The target is the 2-oxoglutarate dehydrogenase E1 component/KDG C-terminal domain-containing protein from Collibacillus ludicampi.

Target sequence: MRVLDDPYTANNGKEVERLILCTGKVAIDLSAALETGAFATNRLAIVRVEQLYPFPQDDLLQVLKRYPRLREVVWVQEEPKNMGAWMYMQPRLQALIHTPLRYIGWPERSSPAEGMADVHEGNQKQIIDKTLNFD

Starting nanobody (VHH) sequence: EVQLVESGGGLVQPGGSLRLSCTTSTSSFSRMEMGWYRQAPGKQRELVASISSGGGTKYADSMKGRFTISRDNARNTVFLEMNNLTTEDTAVYYCNAEFDPNPFETYYYWGQGTQVTVSS

In silico complex, binder last:
Amino acid sequence: MRVLDDPYTANNGKEVERLILCTGKVAIDLSAALETGAFATNRLAIVRVEQLYPFPQDDLLQVLKRYPRLREVVWVQEEPKNMGAWMYMQPRLQALIHTPLRYIGWPERSSPAEGMADVHEGNQKQIIDKTLNFD
Amino acid sequence: EVQLVESGGGLVQPGGSLRLSCTTSTSSFSRMEMGWYRQAPGKQRELVASISSGGGTKYADSMKGRFTISRDNARNTVFLEMNNLTTEDTAVYYCNAEFDPNPFETYYYWGQGTQVTVSS
């Protein structure tokens, strides 16, 4: 499947306010964080985009139909803004959605940050917390 | 909740001028990068002009010299002055705001659009 909908919300998505789109390892980290019970899961859906190219427009449109009360769509990645899929996804997502679009991930970089191992661990926690928290 | 409201669109003859305005309700306006995009039927949305929080401007090559973006932070308003319009400028024009509240997040807000029609 090109796009994997959230198994817990797909049949009762009317309370979902935040649609989280992600791919790769960050989807696993988000799922693990939800299992801690620290976040309000009924207001968010985590959707995994397994195939980016060609762009899965019809699959994403079907997912969007399941969540009629969305307030925002969020793209989450672990890569710097300019080095992951965001630059490809942003214009294509903008064409599909009528909500605000939010990027969560590393800021734009010209090269990998020095000290990446220690910085990555702290940044990963911030990315997860910002993605799953409602302020 | 950030809302962007465009105004100033309409019908104009070739060679004419229009001024678009976009007003927002947020106290964060002065920290936002503001922009104008347009979308003609059957085409992708394209950048027309943007203006950073510090006032730096950027224009698509085809609009350079004809269009001017400016902002009034006291009134939470961004403007697009469009001169020497041609039928190829016919499109829905969208106001856009880009806001980075911290290093890890960027918010993208869009208005509902205002129609500009250039017709003889």
């Amino acid at each position: 499947m090109r796009v994997l909908d959230d198994p817990y919300t797909a049949n009762n998505g009317k309370e979902v306010e935040r649609l989280i789109l992600c791919t790769g390892k960050v989807a696993i980290d988000l799922s693990a964080a939800l299992e801690t019970g620290a976040f309000a899961t009924n207001r968010l859906a985590i959707v995994r985009v397994e195939q980016l190219y060609p762009f899965p427009q019809d699959d994403l449109l079907q997912v969007l139909k399941r969540y009629p009360r969305l307030r925002e769509v969020v793209w989450v990645q672990e890569e710097p803004k300019n080095m992951g899929a965001w630059m490809y996804m942003q214009p294509r997502l903008q064409a599909l959605i009528h909500t605000p679009l939010r990027y969560i991930g590393w800021p734009e970089r010209s090269s990998p940050a020095e000290g990446m191992a220690d910085v990555h661990e702290g940044n990963q926690k911030q990315i997860i917390d910002k993605t799953l928290n409602f302020d | 909740e950030v809302q962007l409201v465009e105004s100033g669109g309409g019908l104009v003859q070739p060679g004419g001028s229009l001024r678009l305005s976009c007003t927002t309700s947020t106290s964060s306006f002065s920290r936002m990068e503001m922009g104008w995009y347009r979308q003609a039927p059957g085409k992708q949305r394209e950048l027309v002009a943007s203006i950073s929080s510090g006032g730096g401007t950027k224009y698509a090559d085809s609009m350079k010299g004809r269009f001017t973006i400016s902002r009034d932070n006291a009134r939470n308003t961004v403007f697009l002055e469009m001169n020497n319009l041609t039928t190829e400028d016919t499109a829905v024009y969208y106001c856009n705001a880009e806001f980075d509240p911290n290093p890890f997040e960027t918010y993208y807000y869009w208005g509902q659009g205002t129609q500009v029609t250039v017709s003889s």

All structures and binding effects described here are computed estimates and await experimental confirmation.

## Variant 1: E105I

Once E105I is made in CDR3, the predicted interaction with the target is severely undermined. In the parent, here the starting design, binder E105 forms a salt bridge with target R102 and packs against target K130. Isoleucine offers no charge to these basic residues, which may account for the loss, although the variant cannot be placed reliably enough to inspect its contacts. The parent is kept.

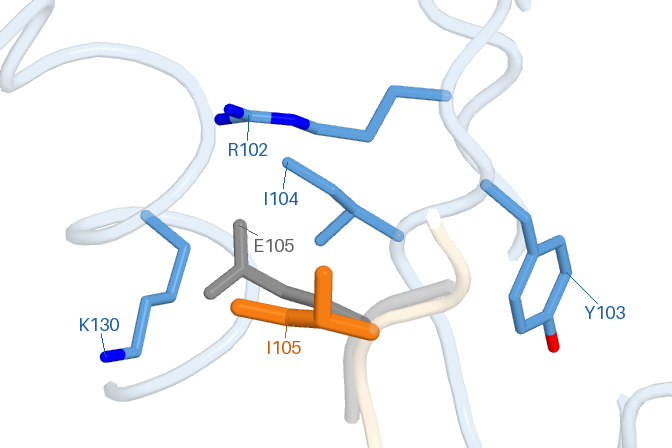
E105I is shown with the old side chain in gray, the new one in orange and target residues R102, Y103, I104 and K130 in blue. These views use one predicted model apiece and draw its polar contacts as dashes; a bond that most other predictions lack is treated as absent in the text.

## Variant 2: E105D

E105D is predicted to weaken binding to the target. Aspartate keeps the negative charge that pairs with target R102 but is one methylene shorter. No dependable binding geometry emerges, so the cause is uncertain, but charge alone appears insufficient in this parent. The binder retains E105.

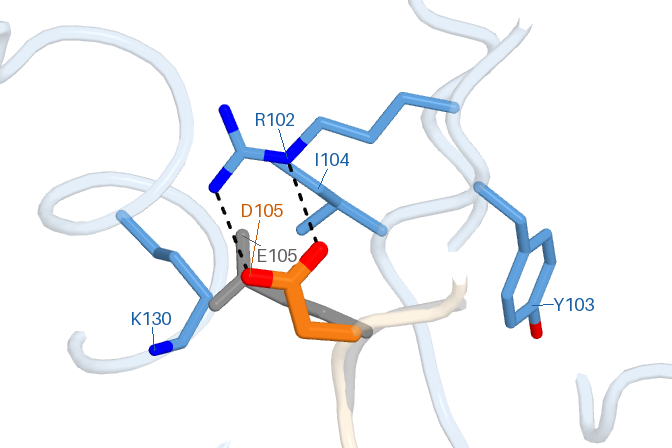
E105D is shown with target R102, Y103, I104 and K130.

## Variant 3: S28L and E105D

Following S28L and E105D, the binder is expected to bind the target less tightly. Binder S28, in CDR1, has no stable contact with the target in the parent, and the variant again lacks a reliable placement. The outcome resembles that of E105D alone, suggesting that the leucine does not compensate for the shorter acid. Neither substitution is adopted.

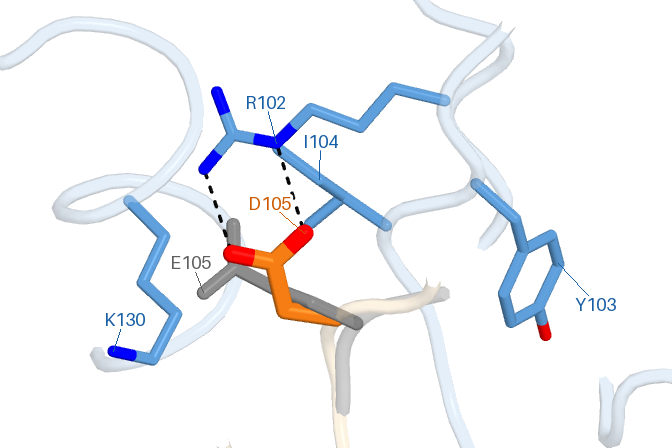
The E105D substitution of this pair is shown with target R102, Y103, I104 and K130.

## Variant 4: N102D

Once N102D is made in CDR3, the modelled interaction is preserved much as in the parent. Binder N102 rests against target K130, and aspartate turns this contact into a salt bridge. Binder F104 also gains packing against target W106, while binder E105 loses its packing against target K130. These changes may offset one another, and an exposed salt bridge often gains little over the interactions its charges already have with water. The parent is unchanged.

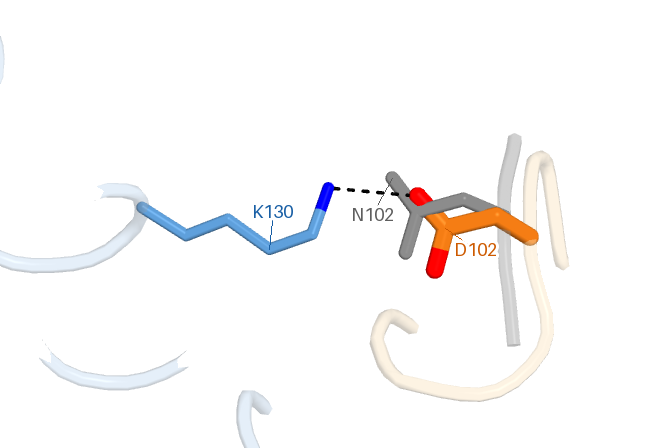
N102D is shown with target K130.

## Variant 5: G56S

G56S leaves predicted binding essentially unchanged. Neither glycine nor serine at this CDR2 position makes a persistent contact with the target, so the added hydroxyl presumably has no partner across the interface. The substitution is not carried forward.

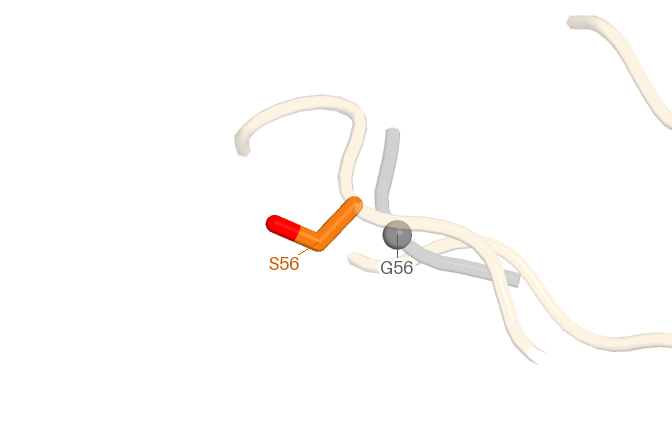
G56S is shown, with no target residue near enough to draw.

## Variant 6: F99L and Y107R

Following F99L and Y107R, both in CDR3, the binder is expected to bind the target more tightly. Binder position 99 has no stable target contact before or after. Binder Y107 packs against target R102 and hydrogen bonds to it; arginine keeps the packing but replaces the bond with a close approach of like charges, which is ordinarily unfavorable.

Elsewhere, the binder framework gains contacts: R45 hydrogen bonds to target H98 and the backbone of target I97, and binder Y94 packs against target H98. Binder Y108 loses its hydrogen bond to target K81, and binder Y109 no longer lies against target P100. The broader framework contact may outweigh these costs, but the gain cannot be assigned to either substitution. This variant becomes the parent.

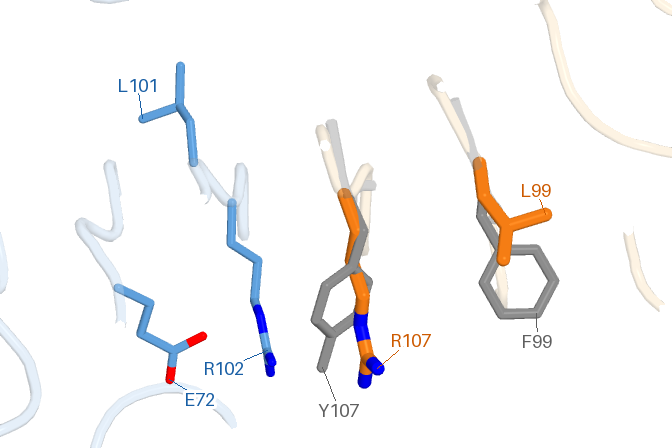
Y107R and F99L are shown with target E72, L101 and R102.

## Variant 7: Y108I

Once Y108I is made in CDR3, the predicted interaction is undermined. In the parent, binder Y108 packs against target W86, Q90, Q94 and L101. Isoleucine keeps the backbone hydrogen bond to target L101, but its packing extends only to W86 and Q90. Binder Y109 regains contact with target P100, while binder R45 loses its bond to the target I97 backbone. The smaller, branched side chain probably cannot cover the surface spanned by the ring. Y108 is retained.

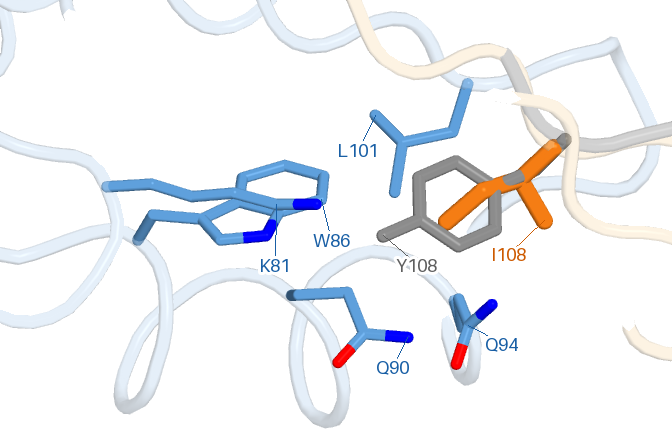
Y108I is shown with target K81, W86, Q90, Q94 and L101.

## Variant 8: E105D

E105D, now made in the parent carrying L99 and R107, is predicted to strengthen binding to the target. Here binder E105 forms salt bridges with target R102 and K130. Aspartate keeps the bridge to R102 and the packing against K130 but loses the bridge to that lysine, so the contacts do not explain the gain.

The same substitution is unfavorable in variant 2, which suggests that F99L and Y107R together alter how the loop accommodates the shorter acid. D105 is carried forward in the new parent.

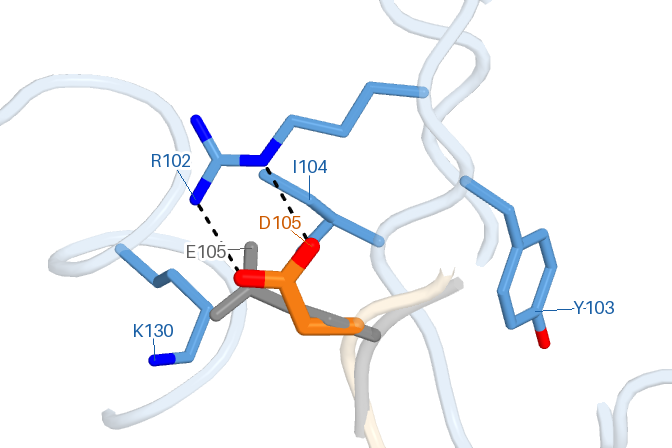
E105D is shown alongside target R102, Y103, I104 and K130.

## Variant 9: E33G

Following E33G in CDR1, the binder is expected to bind the target more tightly. Neither residue contacts the target consistently, so direct interactions offer no explanation. Removing a charge or freeing the backbone might help the binder's loops settle, but this is conjecture. The variant becomes the parent.

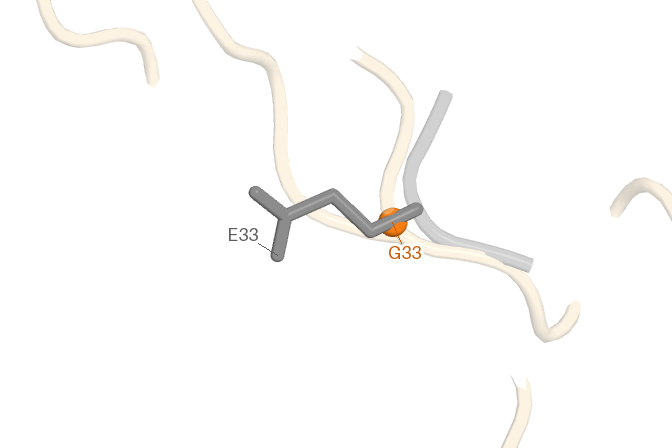
E33G is shown, with no target residue close enough to include.

## Variant 10: Y108T

Once Y108T is made, the computed interaction is undermined. Threonine keeps the backbone pairing with target L101 and adds a hydrogen bond to that backbone, but of the tyrosine's packing partners, target W86, Q90, Q94 and L101, it retains only W86. Binder R45 loses its contacts with target I97 and H98. In exchange, binder Y37 and R45 meet target P91, and binder N96 hydrogen bonds to target Q90.

Together with Y108I, this suggests that broad coverage by the ring matters more than an added polar contact. The parent is kept.

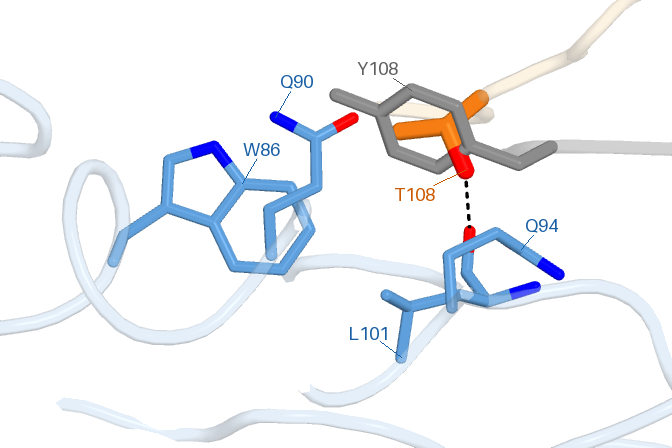
Y108T is shown with target W86, Q90, Q94 and L101.

## Variant 11: M34L

M34L leaves modelled binding about the same. This CDR1 position has no lasting target contact with either side chain. It usually points into the nanobody core, where one hydrophobic residue can plausibly stand in for another of similar size. The binder keeps M34.

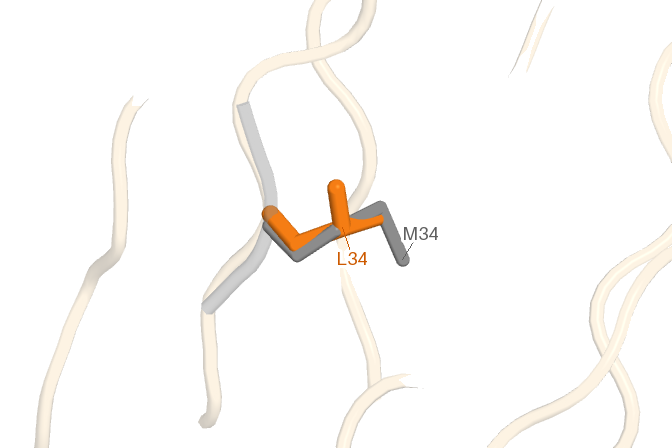
M34L is shown, with no target residue within drawing range.

## Variant 12: F104S and T106Q

Following F104S and T106Q in CDR3, the binder is expected to bind the target far less tightly. In the parent, binder F104 lies against target G105, W106 and P107 and pairs its backbone with that of G105. Binder T106 hydrogen bonds to target K81 and meets target Y103 through packing and a backbone hydrogen bond.

The variant has no trustworthy bound arrangement. Losing the aromatic ring, replacing a strand-favoring threonine, or both may disrupt the pairing along the target strand; the effects cannot be separated. Both substitutions are discarded.

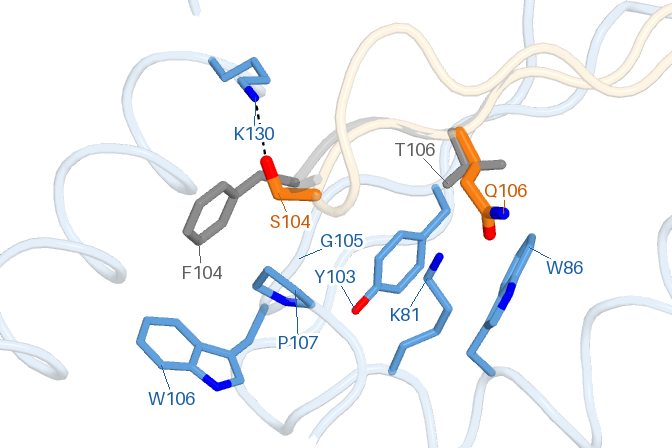
F104S and T106Q are shown with target K81, W86, Y103, G105, W106, P107 and K130.

## Variant 13: P103R and F104L

Once P103R and F104L are made in CDR3, the predicted interaction is greatly undermined. Binder P103 packs against target P107, whereas arginine only grazes target G105 and P107. Binder L104 keeps the backbone bond to target G105, but packs against target Q126 instead of G105, W106 and P107.

Binder E98 and P101 gain contacts with target K81, and binder Y108 hydrogen bonds to target W86. However, binder Q44 loses its hydrogen bond to target Q57, as does binder R45 with target I97 and H98. Altered packing at the loop tip may thus shift the whole nanobody, though neither substitution can be blamed individually. The parent stands.

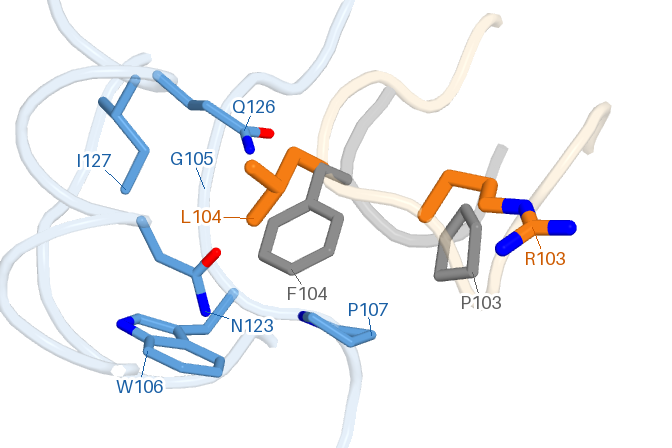
F104L and P103R are shown with target G105, W106, P107, N123, Q126 and I127.

## Variant 14: D105E and R107Y

D105E and R107Y, which restore the starting residues, are together predicted to weaken binding. Binder E105 adds a salt bridge to target K130, and binder Y107 replaces the like-charge approach to target R102 with a hydrogen bond. Binder D100 gains a salt bridge to target K81, while binder F104 trades packing against target G105 for target K130.

These mostly favorable-looking contacts do not account for the outcome. It agrees with variant 8 in favoring aspartate, but does not isolate the role of binder position 107. D105 and R107 are retained.

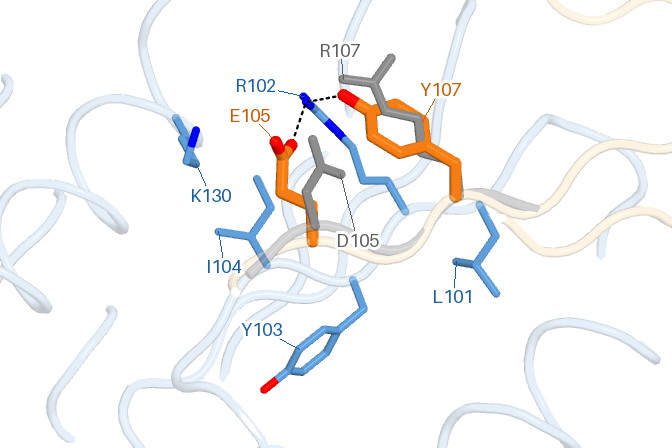
D105E and R107Y are shown with target L101, R102, Y103, I104 and K130.

## Variant 15: G56S

Following G56S, the binder is expected to bind about as tightly as the current parent. As in variant 5, neither residue at this CDR2 position engages the target steadily. Binder Y37 gains packing against target Q94, and binder W110 a hydrogen bond to the target H98 backbone, without evident benefit. G56 is kept.

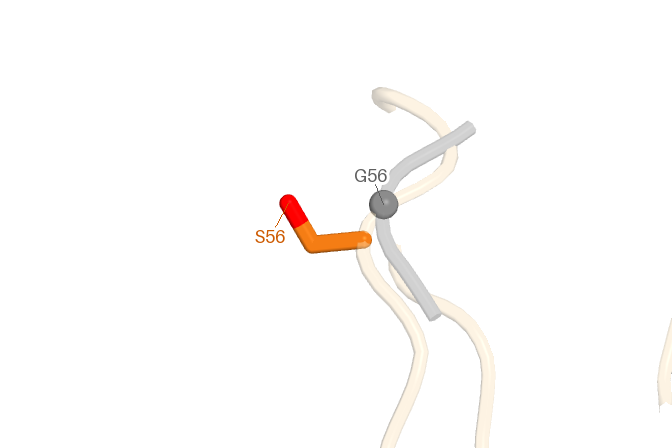
G56S is shown without target residues, none being close enough to draw.

## Variant 16: K58D

Once K58D is made in CDR2, the computed interaction is preserved at roughly the parent's level. Neither lysine nor aspartate has a stable target contact, which probably explains why even a charge reversal is tolerated. The substitution is not adopted.

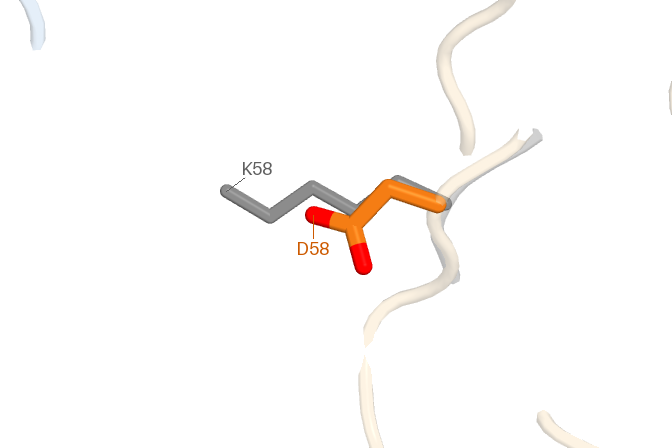
K58D is shown, with no target residue near enough to appear.

## Variant 17: G54D

G54D leaves predicted binding largely unchanged. The position makes no sustained target contact before or after, consistent with the other CDR2 variants in suggesting that this loop contributes little to the interface. The parent is retained.

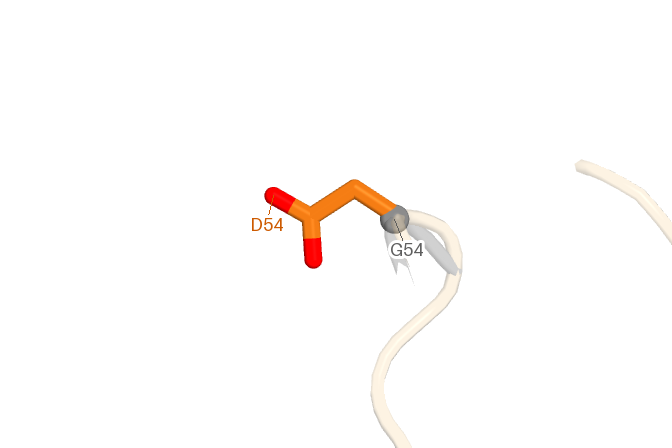
G54D is shown, with all target residues too distant to draw.

## Final design and target preferences

The best design is variant 9, which carries E33G, F99L, E105D and Y107R. It is predicted to bind far better than the starting nanobody, although confidence in its modelled interface is moderate.

Final sequence: EVQLVESGGGLVQPGGSLRLSCTTSTSSFSRMGMGWYRQAPGKQRELVASISSGGGTKYADSMKGRFTISRDNARNTVFLEMNNLTTEDTAVYYCNAELDPNPFDTRYYWGQGTQVTVSS

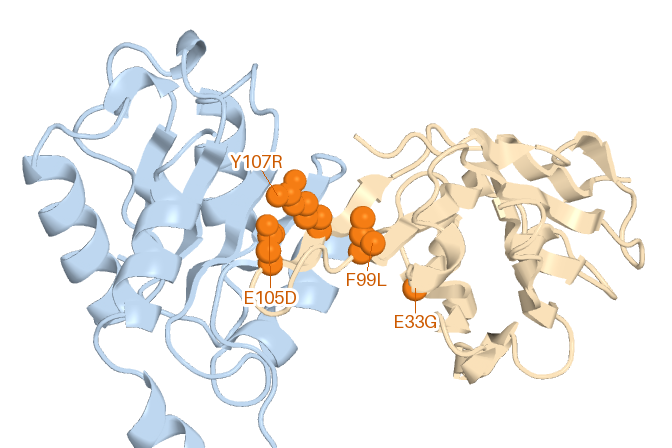
The final complex is shown with the target in pale blue, the binder in pale orange and the side chains that differ from the start as orange spheres.

The predictions favor a CDR3 that runs along the target strand, with the backbones of binder F104, T106 and Y108 paired to target G105, Y103 and L101, respectively. Binder position 108 appears to need a large aromatic side chain spanning target W86, Q90, Q94 and L101. Binder P103, F104 and T106 are best kept as a rigid proline, an aromatic ring and a small polar residue, although the evidence comes only from paired substitutions. Binder position 105 favors an acid facing target R102: glutamate in the starting loop, but aspartate once the favorable L99 and R107 pair is present.

Outside CDR3, the favored models place binder Q44 against target Q57, and binder R45, Y94, W110 and G111 around target H98. Glycine is preferred to glutamate at binder position 33 for reasons the contacts do not reveal, while the CDR2 changes tested offer no clear gain. The predictions argue against replacing the binder's acid at 105 with a hydrophobic residue, shrinking its Y108, or giving up its packing against target G105 to P107, even when new polar contacts appear in return.